# Shaping a minibinder against a MoaF-like protein

The target is a MoaF-like domain-containing protein from Pseudomonadota: MNQIDLFPYAGRSFVVNYGGDLVFRNTYADDGTTVTAEFLQGPQKGARMTVPFKWTALEGGFHLLSWQEKDKSTVVHCDNFEAKTTRSFYTMMDGSFYVMSGTISE

The starting design is a helical minibinder of 90 residues: GSGMSKEEELAEYDRLEAEILELMREILEEDGIPPDEVLAVAEENMRRQKEYAKEEGVVKASLAKVSEARDKTAAIVAAYRALRRARARQ

This is the structural model for those sequences.
């Protein structure tokens, strides 16, 4: 068996722009198992976090991605890399919930 | 005050979860994104966060935080629904 599915965007890097200071570079490792998110703007500019992620292709060109950040917050992305859109959902340990949308570019 | 049991605190977390999942379904359907797998992942994520909170002994201390988080989430839900209604006008 099988490396059943390599993440189709493994080895690539994308800018995710939610607006304002929330602009990130998300880099997907060559083996498709980790994502590195780097702040491109704001007071944390240059800060990086590398975590494992899970993914599934959805209908309509969307990819469902999910990971847990170092602070135990969880993130769900619905990304369409061809349409260059993201809808993202963040759930914090304190129960805070954030809904965001943005663009994806290279 | 006193009287909020661990069981009551966990029930408040479950109610917050349900509100979050309901809002997510609304948004995903509006966006044309198939919701079921997304919601399953989000639900599992929140379940694990809740288990972590239980193991770290924070459930009892978190009632005020649960109430505060519920208020923030309700405000986000209300704002999102208001934007949807505004966009649906003509």
């Amino acid at each position: 068996m099988n490396q059943i599915d390599l993440f189709p965007y493994a080895g690539r890097s994308f800018v995710v722009n939610y607006g304002g200071d929330l602009v990130f570079r998300n880099t997907y490792a060559d083996d498709g198992t980790t994502v590195t998110a780097e702040f491109l703007q704001g007071p944390q500019k240059g800060a990086r976090m590398t975590v494992p992620f899970k993914w599934t292709a959805l209908e309509g060109g969307f990819h469902l991605l999910s990971w847990q950040e170092k602070d135990k917050s969880t993130v769900v992305h619905c990304d369409n890399f061809e349409a260059k859109t993201t809808r993202s959902f963040y759930t914090m340990m304190d129960g805070s919930f954030y809904v965001m949308s943005g663009t994806i570019s290279e | 005050g006193s009287g909020m049991s661990k069981e009551e605190e966990l029930a408040e977390y479950d109610r917050l979860e349900a509100e979050i999942l309901e809002l997510m379904r609304e948004i995903l359907e509006e966006d044309g994104i198939p919701p079921d797998e997304v919601l399953a992942v989000a639900e599992e994520n929140m379940r694990r966060q809740k288990e972590y909170a239980k193991e770290e002994g924070v459930v009892k201390a978190s009632l005020a935080k649960v109430s505060e988080a519920r208020d923030k989430t309700a405000a986000i839900v209300a704002a999102y629904r208001a934007l949807r209604r505004a966009r649906a006008r003509q």

The site lies mostly on the target's β-strands, where Leu58, Phe62, Leu64, Cys78, Phe89, Phe97 and Val99 offer nonpolar surface. The target also presents polar Thr74 and Thr91, charged Arg87, and a loop in which Met93 and Asp94 lead to Gly95.

All structures and binding effects here are predicted by computation rather than measured in a laboratory. Each candidate adds a few swaps to the incumbent, the best design so far, and its swaps carry forward only if it ranks higher. Swaps always name binder residues.

## The first helix and the loop after it

What happens when Asp31Glu and Lys65Arg change two side chains but keep their charges?

The candidate ranks about level with the starting design, which remains the incumbent. On the binder's first helix, Glu31 forms the same salt bridge to target Arg87 as aspartate does, so either acid seems to serve. On the third helix, Arg65 only grazes target Asp94, against which lysine packs. Binder Pro34 meanwhile gains contact with target Leu58 and Glu59.

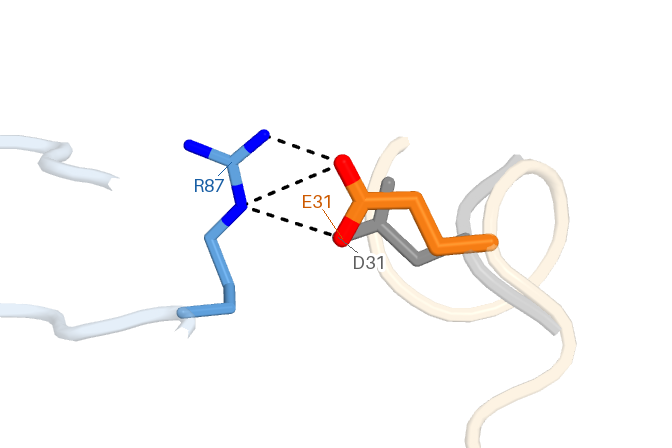
Asp31Glu beside target Arg87, with the old side chain gray, the new one orange and the target residue blue. In every panel, a dashed line is a polar contact in that particular model; the discussion ignores those that don't recur across predictions.

How does the binder fare with Ile33Tyr in the loop and Glu37Tyr in the second helix?

It is predicted to bind far worse. In the incumbent, Ile33 rests on target Phe62 and Cys78, and Glu37 on target Leu58. The candidate cannot be placed reliably, so its contacts are unknown. The rings may be too bulky here, though neither swap is tested alone.

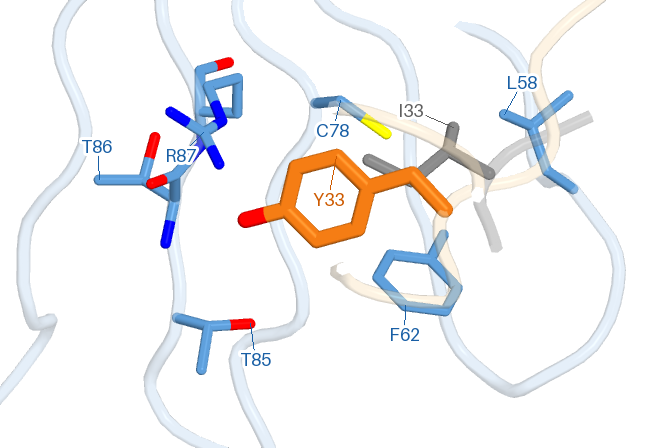
Ile33Tyr with nearby target residues, including Phe62, Cys78 and Arg87.

What follows from Ile20Asn and Ile27Val in the first helix, together with Ala53Pro in the second?

The ranking hardly moves, and the incumbent stays. Binder Asn20 keeps isoleucine's contact with target Phe97 and adds a hydrogen bond to the target's Gly95 backbone. The smaller Val27 still reaches target Arg87, Phe89 and Val99, while Pro53, like alanine, only brushes target Met93. The pose shifts, and gains may offset losses.

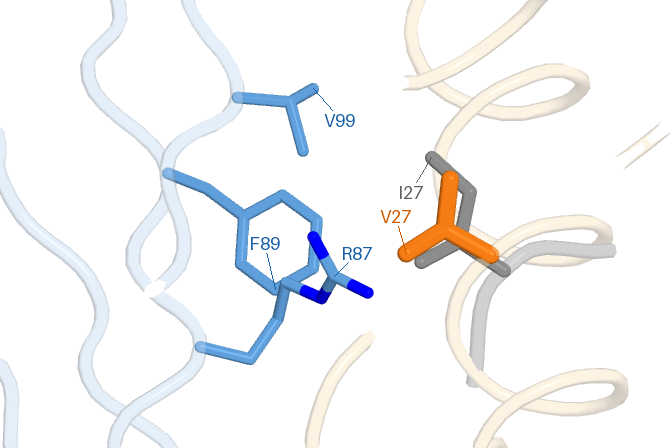
Ile27Val with target Arg87, Phe89 and Val99.

Where do Leu16Glu and Leu23Ile, both in the first helix, leave the design?

Predicted binding is essentially unchanged, so neither is kept. As the binder shifts, position 16 goes from packing against target Gly95 to skimming it and Asp94. Position 23 goes from a faint touch to packing on target Phe97, which may compensate.

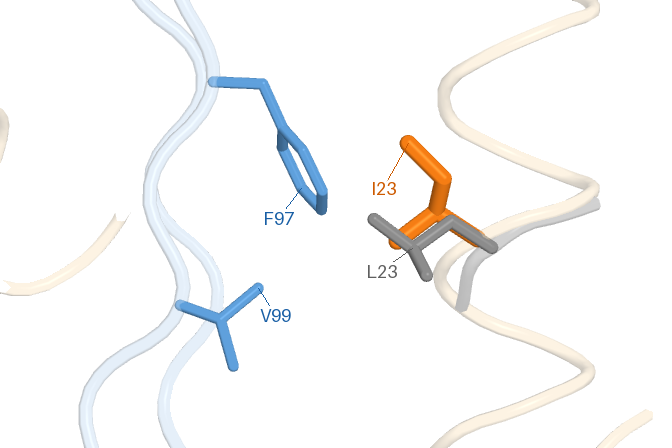
Leu23Ile with target Phe97 and Val99.

## The second helix and its neighbors

What is the effect of pairing Glu37Leu with Ala42Gln on the second helix?

This candidate is predicted to bind better and becomes the incumbent. Where Glu37 packs only on target Leu58, Leu37 also reaches target Thr56 and Leu64, a largely nonpolar patch that plausibly suits leucine better than a charge. Binder Ala42 scarcely reaches target Val76, whereas the longer Gln42 hydrogen-bonds to target Thr91. Either swap, or both, could account for the gain.

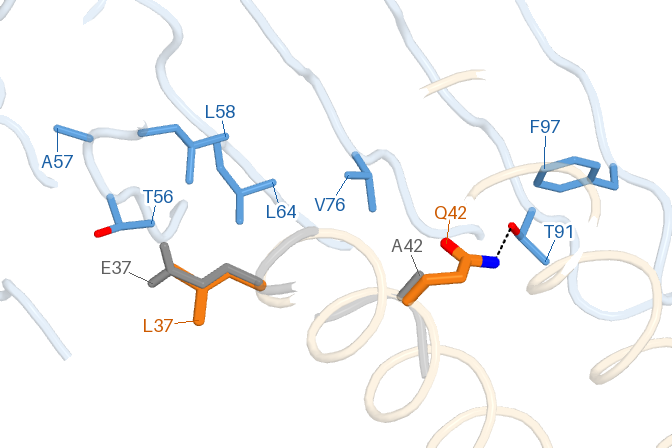
Glu37Leu and Ala42Gln among target residues including Thr56, Leu58, Leu64 and Thr91.

How do Leu16Thr, Ile20Val and Gln49Thr, all shorter side chains, compare?

The candidate ranks lower than the incumbent. Binder Gln49 hydrogen-bonds to the target backbone at Lys72 and Thr91 and lies against target Thr74 and Met93; threonine keeps only the Met93 contact. In the shifted pose, Thr16 lets go of target Gly95, although Val20 still meets target Phe97. Lost reach at position 49 is a plausible cause, but it is not isolated.

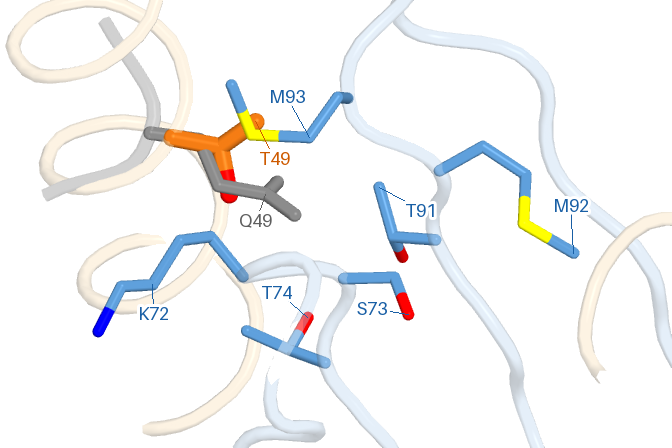
Gln49Thr with target residues including Lys72, Thr74, Thr91 and Met93.

What do Leu28Arg and Asp31Pro in the first helix do alongside Met46Leu in the second?

They send the design far down the ranking. The incumbent sets Leu28 against target Phe89, pairs Asp31 with target Arg87 and rests Met46 on target Thr91. No dependable pose emerges for the candidate, leaving only inference: arginine brings positive charge to a nonpolar contact, while proline removes the acid and may distort the helix.

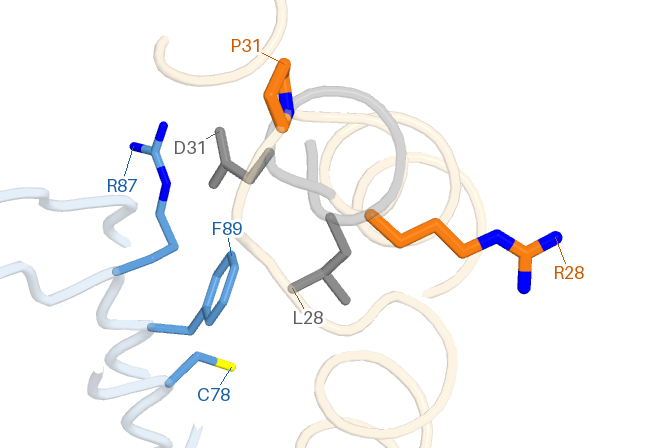
Asp31Pro and Leu28Arg, laid onto the incumbent's pose, with target Cys78, Arg87 and Phe89.

What happens when Leu16Thr is combined with Gln42His?

The design is predicted to bind worse. His42 lacks glutamine's hydrogen bond to target Thr91 and only grazes that residue and Phe97. Thr16 again loses target Gly95, although binder Val41 gains target Leu64. Either loss could matter.

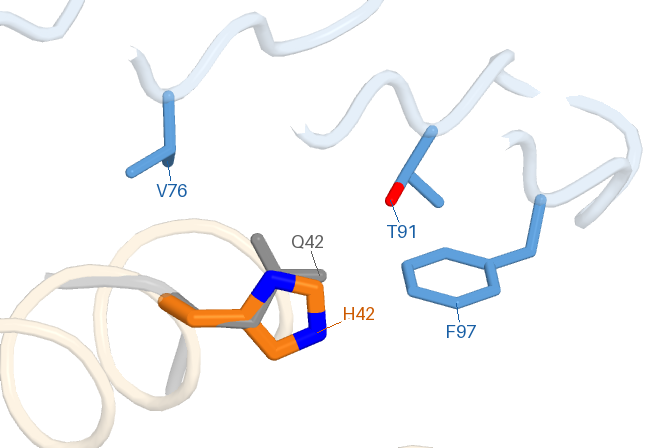
Gln42His with target Val76, Thr91 and Phe97.

How does the second helix respond to Gln49Val and Ala53Gln, about a turn apart?

The pair ranks lower. Val49 keeps target Met93 but gives up target Thr74 and glutamine's backbone hydrogen bonds, which its hydrocarbon side chain cannot make. Gln53 bonds to the backbone of target Met93, which alanine only brushes, but binder Leu16 and Met46 lose their packing. As with threonine, the result suggests that position 49 benefits from a long, polar side chain.

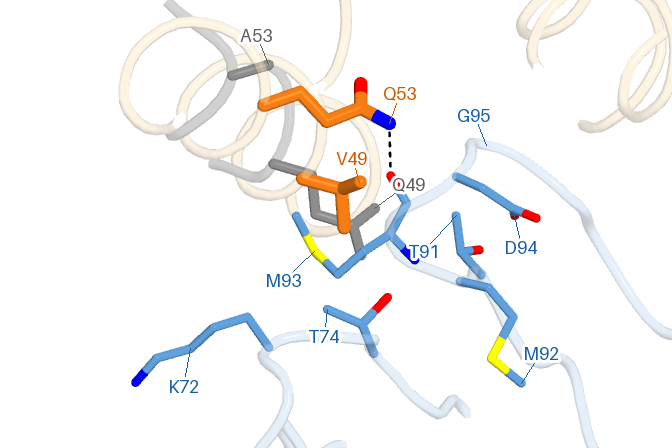
Gln49Val and Ala53Gln with target residues including Lys72, Thr74, Thr91 and Met93.

What comes of Val38Trp in the second helix with Val66Arg in the third?

Predicted binding is far worse. Val38 sits on target Leu64 and Cys78; tryptophan keeps both, adds target Leu58 and hydrogen-bonds to the target's His77 backbone. Arg66 loses valine's faint touch on target Asp94. The added contacts do not explain the drop, but the pose shifts, perhaps to accommodate the large ring.

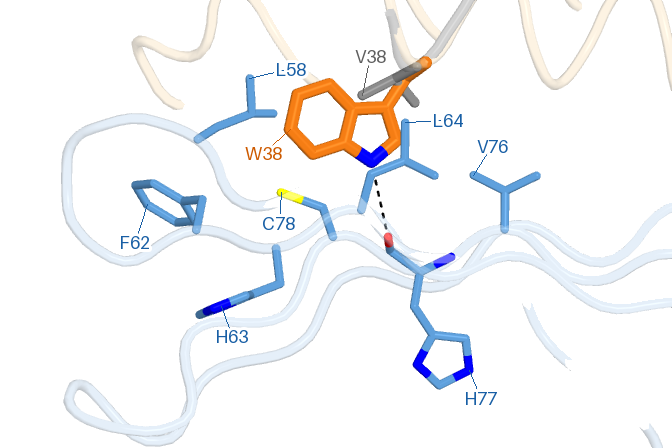
Val38Trp with target residues including Leu58, Leu64, His77 and Cys78.

Where does a candidate with Gln42Tyr and Arg48Ser, both in the second helix, stand?

It ranks below the incumbent. Tyr42 preserves the hydrogen bond to target Thr91 and adds packing on target Thr74, Val76 and Phe97. Ser48 just reaches target Gln68, where arginine has no lasting contact. However, binder Asn45 trades its bond to target Ser66 for one to Gln68, and binder Gln49 loses its bond to target Lys72. The ring may win its contacts at its neighbors' expense.

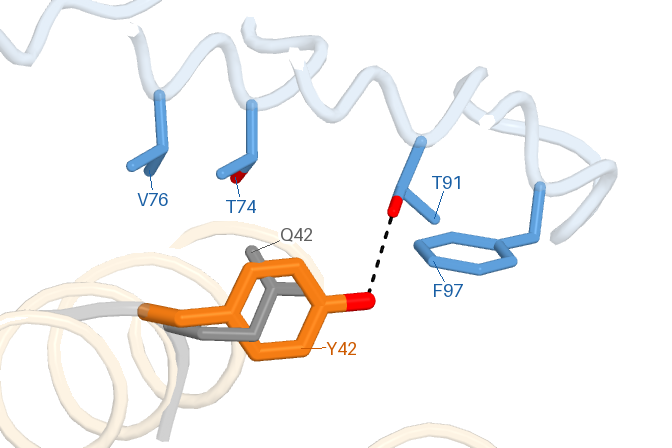
Gln42Tyr with target Thr74, Val76, Thr91 and Phe97.

What results from Met46Phe and Glu56Gln in the second helix, plus Ser67Arg in the third?

The candidate is predicted to bind far better, and all three swaps enter the incumbent. Met46 lies against target Thr91, while Phe46 covers both Thr91 and Phe97. Binder positions 56 and 67 have no stable target contact before or after. Packing between aromatic rings is therefore the likeliest explanation, though the other swaps could act indirectly. Elsewhere, binder Ile33 and Pro34 gain contacts, while Leu16 and Ile27 lose some.

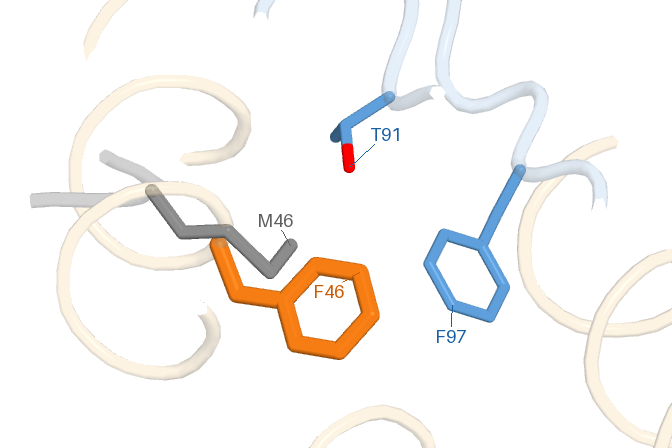
Met46Phe with target Thr91 and Phe97.

How do Tyr13Thr in the first helix, Gly32Met in the loop and Val38Met in the second helix work out together?

They rank far lower. Met38 leaves valine's place on target Leu64 and Cys78 for target Val76, Phe89, Thr91 and Phe97 as the binder shifts. Thr13 and Met32 lose their predecessors' light touches on target Gly95 and Phe62, respectively. Both larger residues tried at position 38 accompany a displaced pose, suggesting that compact valine helps seat the helix.

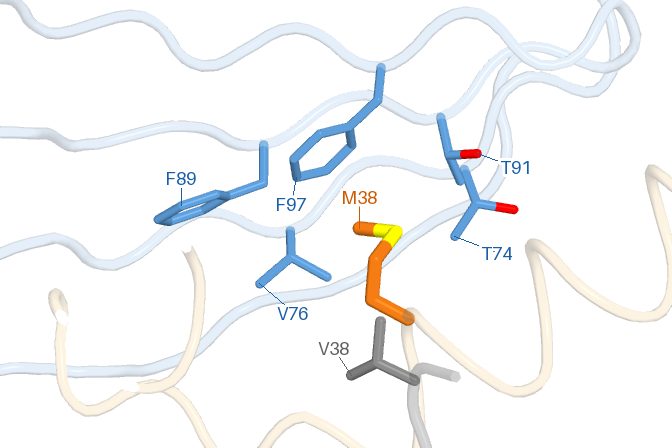
Val38Met with target Thr74, Val76, Phe89, Thr91 and Phe97, the old binder laid onto the new pose.

## The third helix and the edges of the site

What happens with Ile27Arg in the first helix and Ala69Leu and Ile76His in the third?

This design is predicted to bind far worse. Ile27 packs against target Arg87, whereas Arg27 places a second positive charge beside it. His76 loses isoleucine's nonpolar contact with target Val99, and Leu69 meets target Phe97 as alanine does. Repulsion and lost packing may both contribute, and binder Gln49 and Ser62 also lose hydrogen bonds to the target backbone.

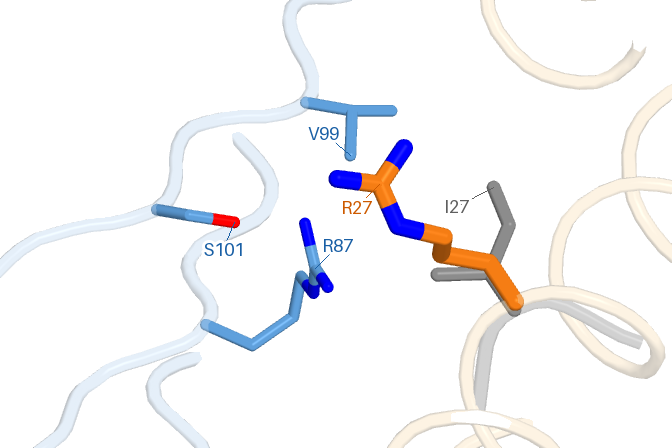
Ile27Arg with target Arg87, Val99 and Ser101.

What does the reversion Gln42Ala do when joined by Ser62Phe in the third helix?

The candidate roughly ties with the incumbent, which stays. Ala42 gives up the hydrogen bond to target Thr91 and the contact with target Phe97. Binder Phe62 exchanges serine's bond to the target's Asp94 backbone for packing across target Met93, Asp94 and Gly95. That packing may balance the losses, or Gln42 may simply contribute little.

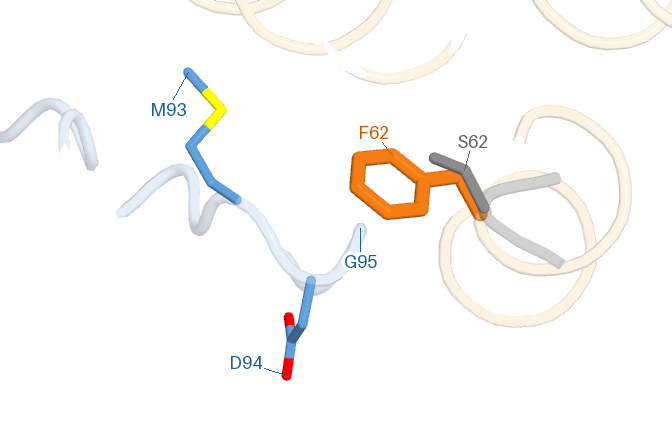
Ser62Phe with target Met93, Asp94 and Gly95.

How do the nonpolar swaps Leu37Ile and Ile76Met affect the design?

It is predicted to bind about as well as before, and neither swap is adopted. Ile37 holds on to target Leu64 but loses Thr56, while Met76 takes over isoleucine's contact with target Val99. Both positions appear to tolerate some variation in nonpolar shape.

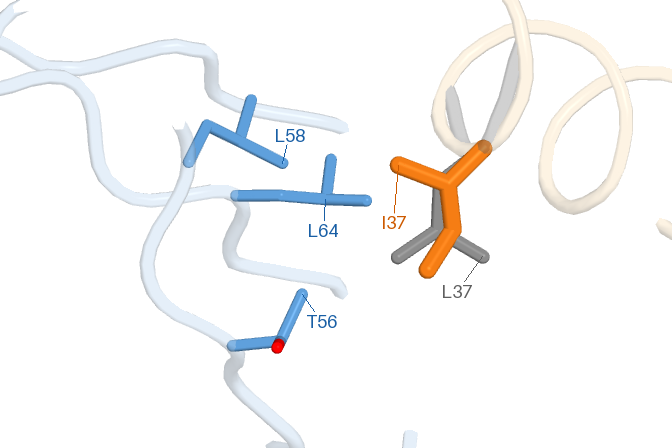
Leu37Ile with target Thr56, Leu58 and Leu64.

## The whole interface

The best design carries Glu37Leu, Ala42Gln, Met46Phe, Glu56Gln and Ser67Arg. It ranks far higher than the start, and its interface is predicted with confidence.

Its sequence is: GSGMSKEEELAEYDRLEAEILELMREILEEDGIPPDLVLAVQEENFRRQKEYAKEQGVVKASLAKVREARDKTAAIVAAYRALRRARARQ

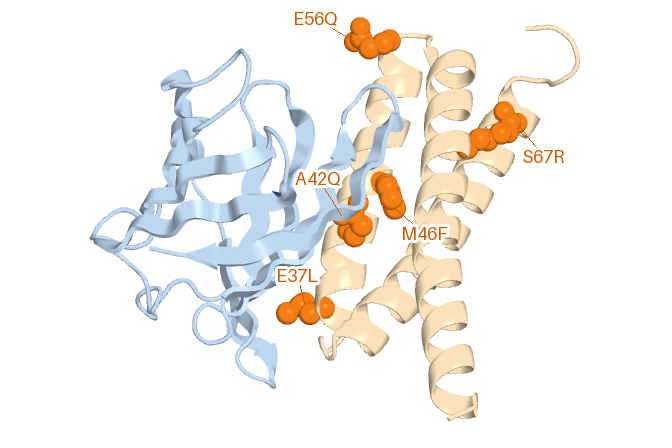
The whole complex, with the target pale blue, the binder pale orange and side chains that differ from the start as orange spheres.

The predictions favor a binder that covers the target's strands with well-fitted nonpolar side chains. That means phenylalanine at binder position 46 against target Thr91 and Phe97, leucine or isoleucine at 37 against target Leu64, and compact valine at 38 over target Leu64 and Cys78. Binder Met24, Leu28, Ile33 and a nonpolar residue at 76 extend this surface.

Among polar contacts, they favor glutamine at binder position 49, long enough to reach the target backbone, and an acid at 31 facing target Arg87. Glutamine at 42 bonds to target Thr91, though alanine holds level when paired with binder Phe62.

They disfavor arginine at binder positions 27 and 28, proline at 31, paired tyrosines at 33 and 37, extra bulk at 38, rings at 42 and short side chains at 49. Because every candidate combines swaps, each of these preferences remains an inference.